The target was a HEPN domain-containing protein from an archaeon of the TACK group, and the sequence used may be just one domain of it.

Target sequence: MEEYKKWMVQAKEDLKTAEILHENGRYYASVFFCHQSVEKGLKALLIKGRKDPGKTHSLSDLLEMIETDLGIQVPTRVEKAVNQILPHYTLSRYPDVSDSLPSRIYDVETSERIMRSCKEVLEWLNQSLQ

The starting binder was a 72-residue minibinder: SSSSSSSSKALIARYLRKGLAELEREYEEWLAEREEEEEDDDDDDDADEENEEMEAMYLAYLRIYREAIAAV

Structure prediction before any mutation:
């Protein structure tokens, strides 16, 4: 299997993981896997285009590379979807002193919104990787 | 629940356990590299903060994966 396809398979598995976590009330973990899903999907597109995405976790940097290095116009709806996911990378990784702080900050509505954004980005990536 | 749904959860659990094992291996390797570096007499506060932040990242990832496996 080509390298970029392995990344996209993992991106899809991360989204399925996020869906299961959401159904089980684990909203912060669901958001974490949504971010991982989009990150891996954007890296898959860069790798298919023979560009090294590096070690960045910045979704905005990855989109910038896609536009400048691959010459691909990212649709505004996809940029907005990524921007919905962007702020949650740091928050979902660092636990707080109160029980699971990320689970207190994240609720069902936030998790649903982030999952919809993740699905929209992956749909665009599926079409772009053809 | 459908058998298709049960099959999907089993596949995701397997994916997550593989990811956890890889992450555990990466963390152990990172710890081993730190132990080799401890002989450097470097009191750089920025390096110590970076190490603490990196370890916190590994522990958070491990915690999230273990919670995900338990939820699936």
């Amino acid at each position: 299997m080509e390298e970029y396809k392995k990344w996209m398979v993992q991106a899809k598995e991360d989204l399925k993981t996020a869906e299961i976590l959401h159904e089980n009330g684990r909203y912060y973990a669901s958001v974490f896997f949504c971010h991982q899903s989009v990150e891996k999907g954007l890296k898959a597109l860069l790798i298919k285009g023979r560009k090294d995405p590096g070690k960045t976790h910045s979704l905005s940097d990855l989109l910038e590379m896609i536009e400048t290095d691959l010459g691909i116009q990212v649709p505004t709806r996809v940029e907005k979807a990524v921007n919905q996911i962007l702020p949650h990378y740091t928050l979902s990784r660092y636990p707080d002193v109160s029980d699971s702080l990320p689970s207190r900050i994240y609720d069902v509505e936030t998790s649903e919104r982030i999952m919809r954004s993740c699905k929209e980005v992956l749909e665009w990536l599926n079409q772009s990787l053809q | 629940s459908s058998s298709s749904s049960s099959s999907s959860k089993a596949l995701i659990a397997r994916y997550l356990r593989k990811g956890l094992a890889e992450l555990e291996r990466e963390y152990e390797e990172w710890l081993a590299e730190r132990e080799e570096e401890e002989e450097d007499d470097d009191d750089d506060d920025d390096a110590d903060e970076e190490n603490e932040e990196m370890e916190a990242m590994y522990l958070a990832y491990l915690r999230i994966y273990r919670e995900a496996i338990a939820a699936v």

The site was a largely helical face of the target, where Thr17, Ile20, Leu21, Tyr28, Phe32 and Phe33 lay between Glu13 and Asp14 on one side and a loop bearing Tyr89 and Arg93 on the other. The binder met it with two helices. All structures here were computed, and each change in binding reflects how a structure prediction model rated the variant's interface, not a measurement. Each round edited the working design, the best one so far.

## Round 1: Ile64 to Ala

Ile64, in the binder's second helix, rested against the target's Tyr28 and Phe32. With Ala there, the design ranked lower and was set aside. The model could not place it confidently, perhaps because a lone methyl group left too little surface against the rings.

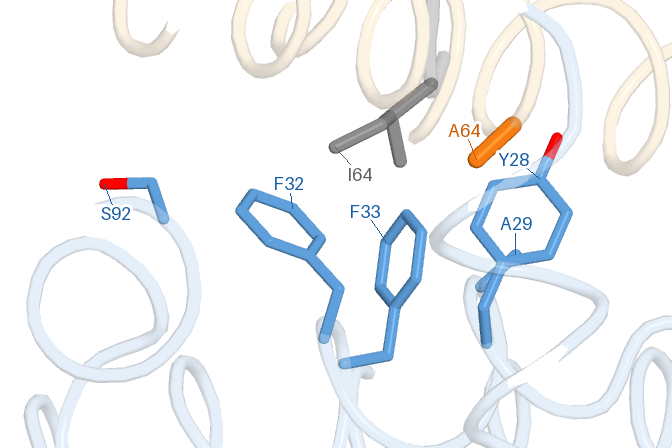
Ile64 to Ala near the target's Tyr28, Phe32 and Phe33, with the old side chain gray, the new one orange and target residues blue. Each close-up shows one of several predicted models, with close polar atoms joined by dashes; only those that persist from model to model count as bonds in the text.

## Round 2: Tyr15 to His

In the binder's first helix, Tyr15 lay against the target's Gln10, Glu13 and Asp14 and hydrogen-bonded to Asp14 and Lys40. The modelled interaction got stronger, and this variant became the working design. His15 gave up the Lys40 bond but hydrogen-bonded to both Glu13 and Asp14. A compact ring with two nitrogens probably suited this acidic patch.

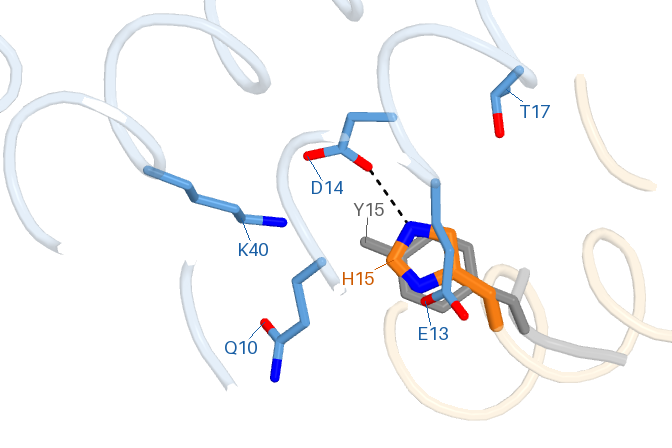
Tyr15 to His beside the target's Gln10, Glu13, Asp14 and Lys40.

## Round 3: Tyr61 to Val

The binder's Tyr61, on the second helix, touched the target's Phe32 and Tyr89 and formed a hydrogen bond with the latter. The edit was predicted to be deleterious, so Tyr stayed. Val kept only the Phe32 contact, apparently too short to reach Tyr89 and with no hydroxyl to offer it.

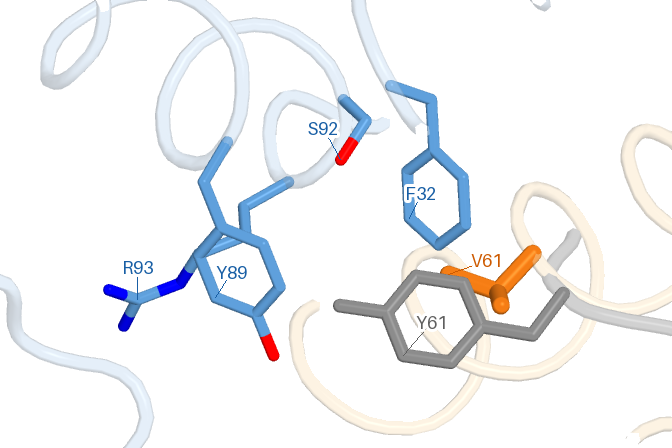
Tyr61 to Val, shown with the target's Phe32, Tyr89 and Arg93.

## Round 4: Tyr65 to Asp

One helical turn along, the binder's Tyr65 leaned on the target's Phe32 and Phe33. The Asp variant ranked far worse and was dropped. It had no reliable pose. Swapping a broad ring for a small charged group beside two phenylalanines likely cost both packing and the energy of shedding water.

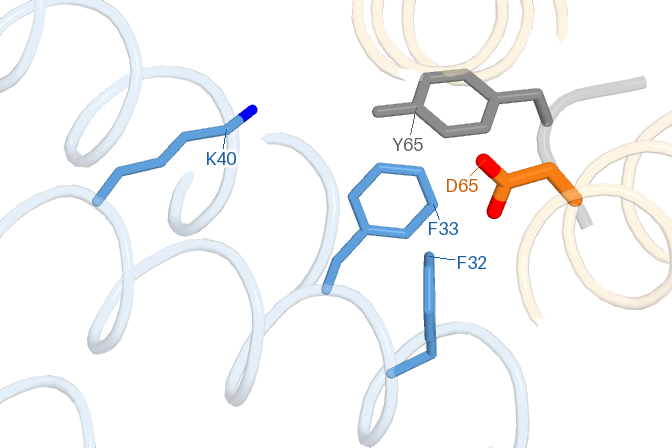
Tyr65 to Asp next to the target's Phe32 and Phe33.

## Round 5: Val72 to Leu

Val72, the binder's C-terminal residue, sat against the target's Ile20. Leu was inferior by the score, and Val was retained. The longer side chain only grazed Ile20, hinting that its shape fitted this spot less well.

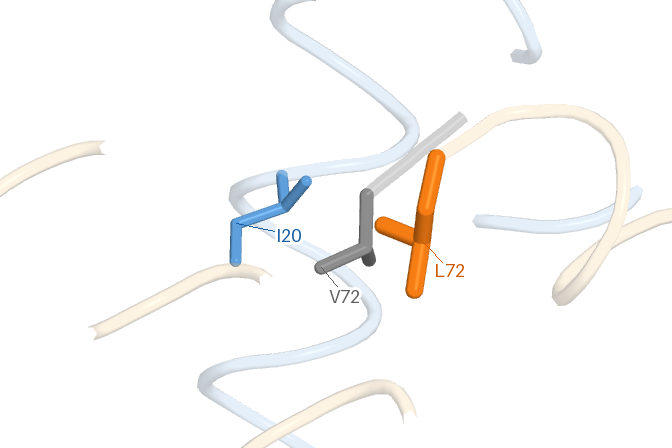
Val72 to Leu beside the target's Ile20.

## Round 6: Leu16 to Gln

From the binder's first helix, Leu16 reached the target's Thr17 and Phe33. The modelled interaction became much weaker, and the working design stood. No dependable pose emerged. Gln is close to Leu in size, but its amide needs hydrogen-bond partners, which this mostly nonpolar spot may have lacked.

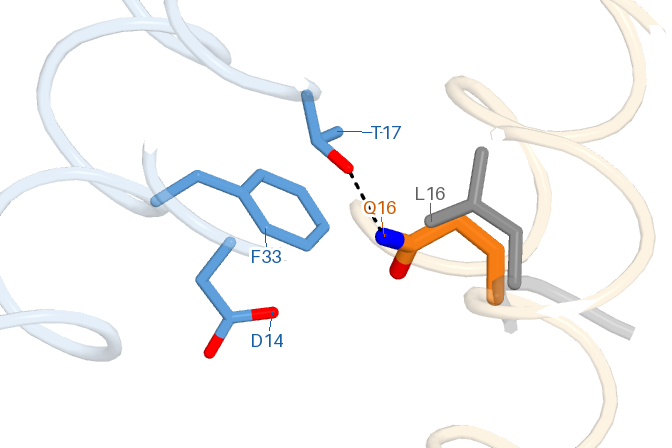
Leu16 to Gln near the target's Asp14, Thr17 and Phe33.

## Round 7: Ala68 to Ile

Late in the binder's second helix, Ala68 nestled against the target's Leu21 and Phe33. Ile ranked far lower and was rejected. The model found no convincing placement. Where a methyl group already touched the target, a branched side chain probably had no room.

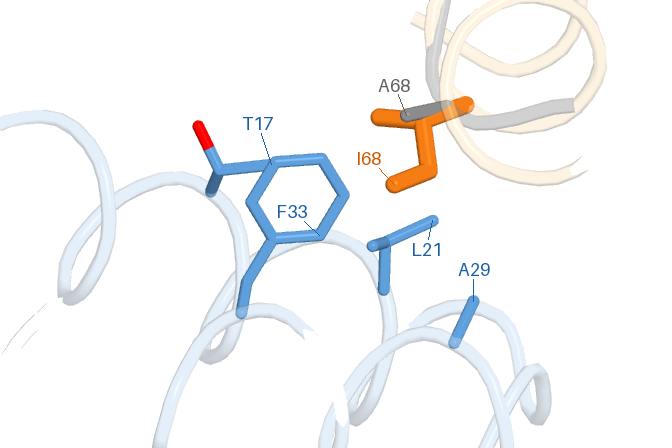
Ala68 to Ile, laid onto the earlier design's pose, with the target's Thr17, Leu21, Ala29 and Phe33.

## Round 8: Ala60 to His and Ile64 to Val

On the binder's second helix, Ala60 just brushed the target's Ser92 and Arg93, while Ile64 now contacted Tyr28, Ala29, Phe32 and Phe33. Together the edits were predicted to be beneficial, and both entered the working design.

His60 settled against Ser92 and Arg93 and hydrogen-bonded to their backbone. Val64 lost Tyr28 but kept the other partners. His may have anchored the loop while Val preserved enough nonpolar packing, though neither edit was tested alone.

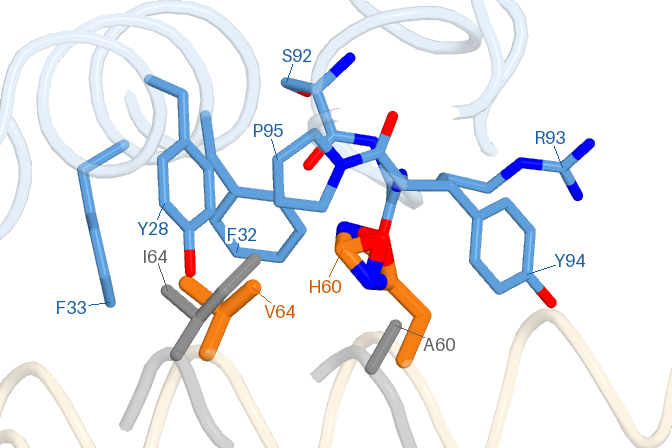
Ala60 to His and Ile64 to Val among the target's Tyr28, Phe32, Phe33, Ser92 and Arg93.

## Round 9: Glu53 to Asp

Glu53, earlier in the binder's second helix, had no consistent partner on the target. The edit was predicted to be neutral and was not adopted. Asp skimmed the target's Leu91 and Arg93. Keeping the same charge at the interface's edge presumably changed little.

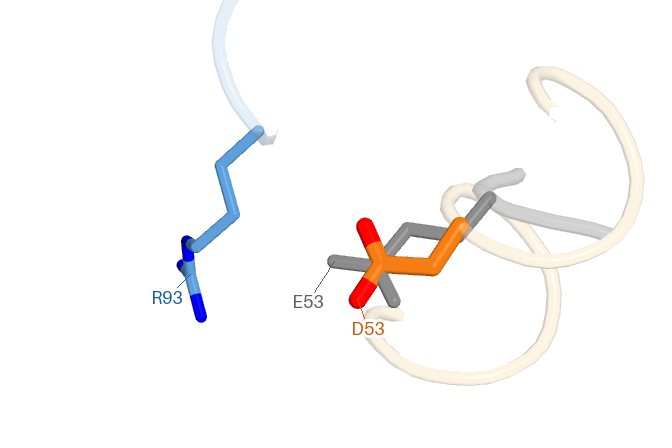
Glu53 to Asp near the target's Arg93.

## Round 10: Leu16 to Phe and Tyr65 to Phe

Both binder residues touched the target's Phe33, with Leu16 also meeting Thr17 and Tyr65 meeting Phe32. This pair ranked far worse, and neither edit was kept. The pose was uncertain. A ring at 16 might have crowded the core, or the hydroxyl at 65 might have mattered, but the two effects could not be separated.

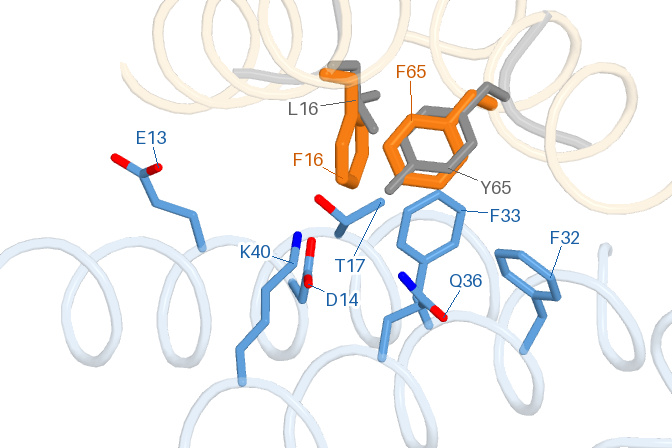
Leu16 to Phe and Tyr65 to Phe, overlaid on the earlier design's pose, with the target's Thr17, Phe32 and Phe33.

## Round 11: Tyr61 to Trp and Val64 to Leu

The binder's Tyr61 lay against the target's Phe32 and His57 and hydrogen-bonded to Tyr89, while Val64 touched Ala29, Phe32 and Phe33. The modelled interaction weakened, leaving the working design unchanged.

Trp61 touched the same partners but made no hydrogen bond. Leu64 traded Phe33 for Tyr28, and the binder's Ile12 lost the target's Thr17. The added bulk may have nudged the binder out of place, with either edit or both responsible.

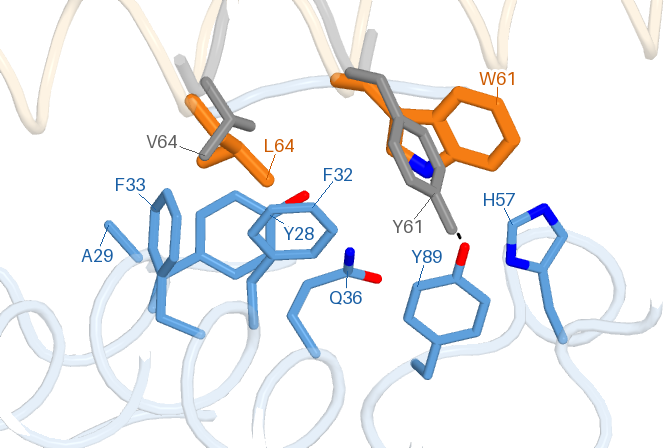
Tyr61 to Trp and Val64 to Leu among the target's Tyr28, Phe32, Phe33, His57 and Tyr89.

## Round 12: Glu24 to Gln and His60 to Phe

Glu24, on the binder's first helix, made no regular target contact, whereas His60 packed and hydrogen-bonded at the target's Ser92 and Arg93. The variant ranked lower and was discarded. Gln24 likewise had no steady partner. Phe60 touched Tyr28, Phe32 and Ser92, but its ring cannot make the hydrogen bonds His did. That loss was the likelier cause, although the edits were not separated.

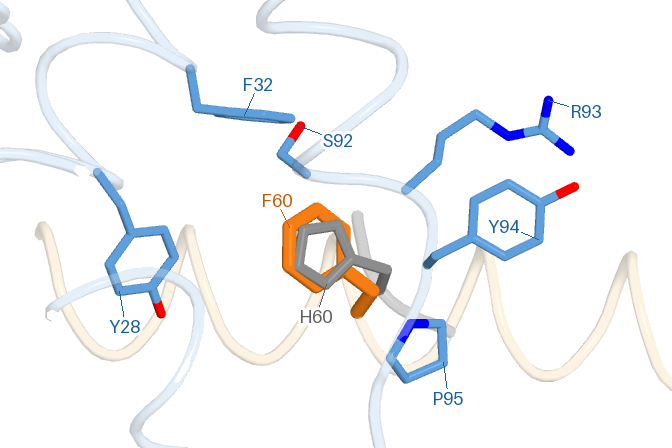
His60 to Phe with the target's Tyr28, Phe32, Ser92 and Arg93.

## Round 13: Ala71 to Leu

At the end of the binder's second helix, Ala71 made a backbone hydrogen bond to the target's Asn24. Leu was far inferior by the score, so Ala remained. Packing against Asn24 replaced the hydrogen bond, and the binder's His60 stopped packing against the target's Ser92. The larger side chain may have pushed the helix off its seat.

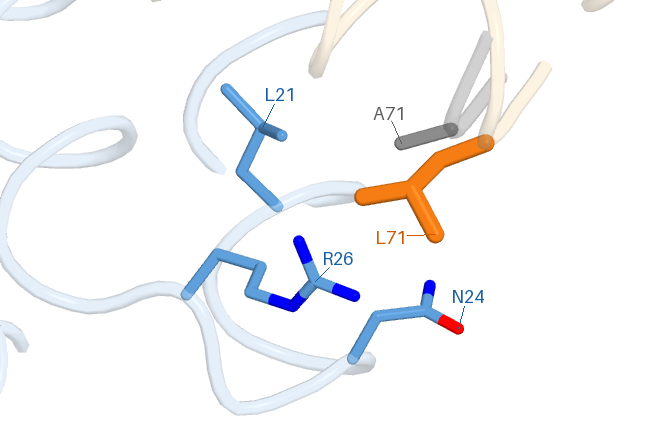
Ala71 to Leu near the target's Leu21, Asn24 and Arg26.

## Round 14: Leu11 to Arg

Leu11, in the binder's first helix, had no lasting contact with the target. The Arg variant ranked higher and took over as the working design. Arg11 lay along the target's Glu13 and formed a salt bridge with it, while the binder's His15 lost its hydrogen bond to that residue. The charge pairing evidently outweighed the loss.

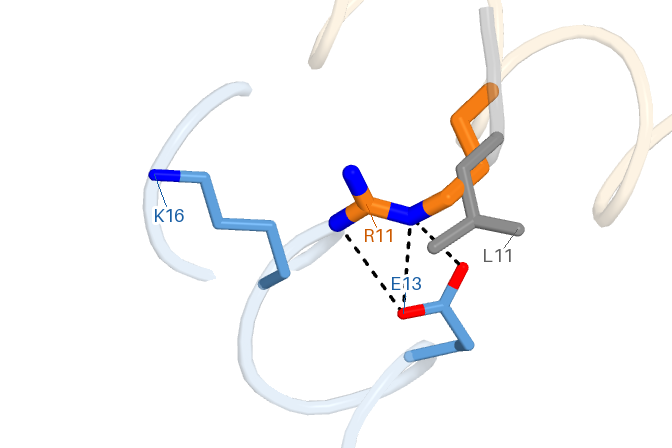
Leu11 to Arg beside the target's Glu13 and Lys16.

## Round 15: Ser4 to Ala

Near the binder's N-terminus, Ser4 did not consistently touch the target. The design ranked about the same with Ala, and Ser was kept. Ala4 did meet the target's Ile20, but so small a peripheral contact seemed to add little.

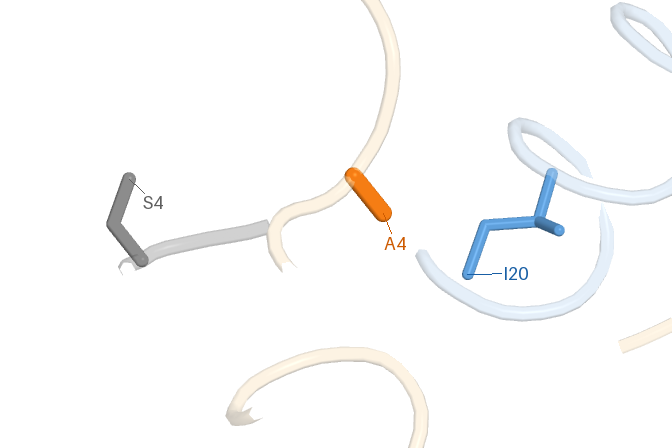
Ser4 to Ala by the target's Ile20, with the old binder laid onto the new pose.

## Round 16: Val72 to Leu

The edit from round 5 was made on the updated working design, where the binder's Val72 still touched the target's Ile20. It was again predicted to be deleterious and was not kept. This time Leu packed against Ile20, but the binder's Glu67 lost a salt bridge to the target's Arg26. Since the two rounds lost different contacts, no single contact explained both results.

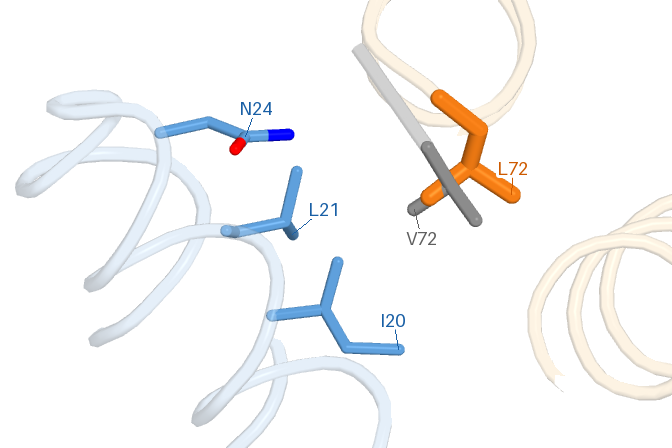
Val72 to Leu with the target's Ile20, Leu21 and Asn24.

## The resulting design

The best design overall came from round 14 and carried Leu11 to Arg, Tyr15 to His, Ala60 to His and Ile64 to Val. It ranked far higher than the start, with a confidently predicted interface.

Final sequence: SSSSSSSSKARIARHLRKGLAELEREYEEWLAEREEEEEDDDDDDDADEENEEMEAMYLHYLRVYREAIAAV

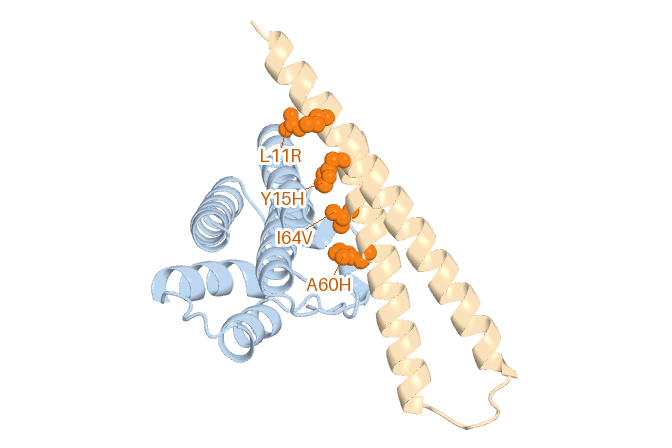
The final complex, with the target pale blue, the binder pale orange and side chains that differ from the start as orange spheres.

## What this target wants from a binder

The predictions favored a closely fitted nonpolar core over the target's Ala29, Phe32 and Phe33, extending to Thr17 and Leu21. The binder supplied it with Leu16, Tyr65, a β-branched residue at 64 and a small Ala68. Binder Ile12 and Val72 covered the target's Ile20.

Around that core, the predictions favored polar partners. Binder Arg11 and His15 served the target's acidic Glu13 and Asp14, and Tyr61 offered both a ring for Phe32 and a hydrogen bond for Tyr89. His60, adopted together with Val64, provided a polar ring by the target's Ser92, though in the final model its hydrogen bond went to Tyr28. That model also paired binder Glu53 and Glu67 with the target's Arg93 and Arg26.

By the same predictions, the binder should avoid Gln at 16, Asp at 65, trimming 64 to Ala or 61 to Val, and adding bulk at 68, 71 or 72. Extra hydrophobic size was not rewarded, and every design that ranked higher had gained a polar contact at the rim of the core.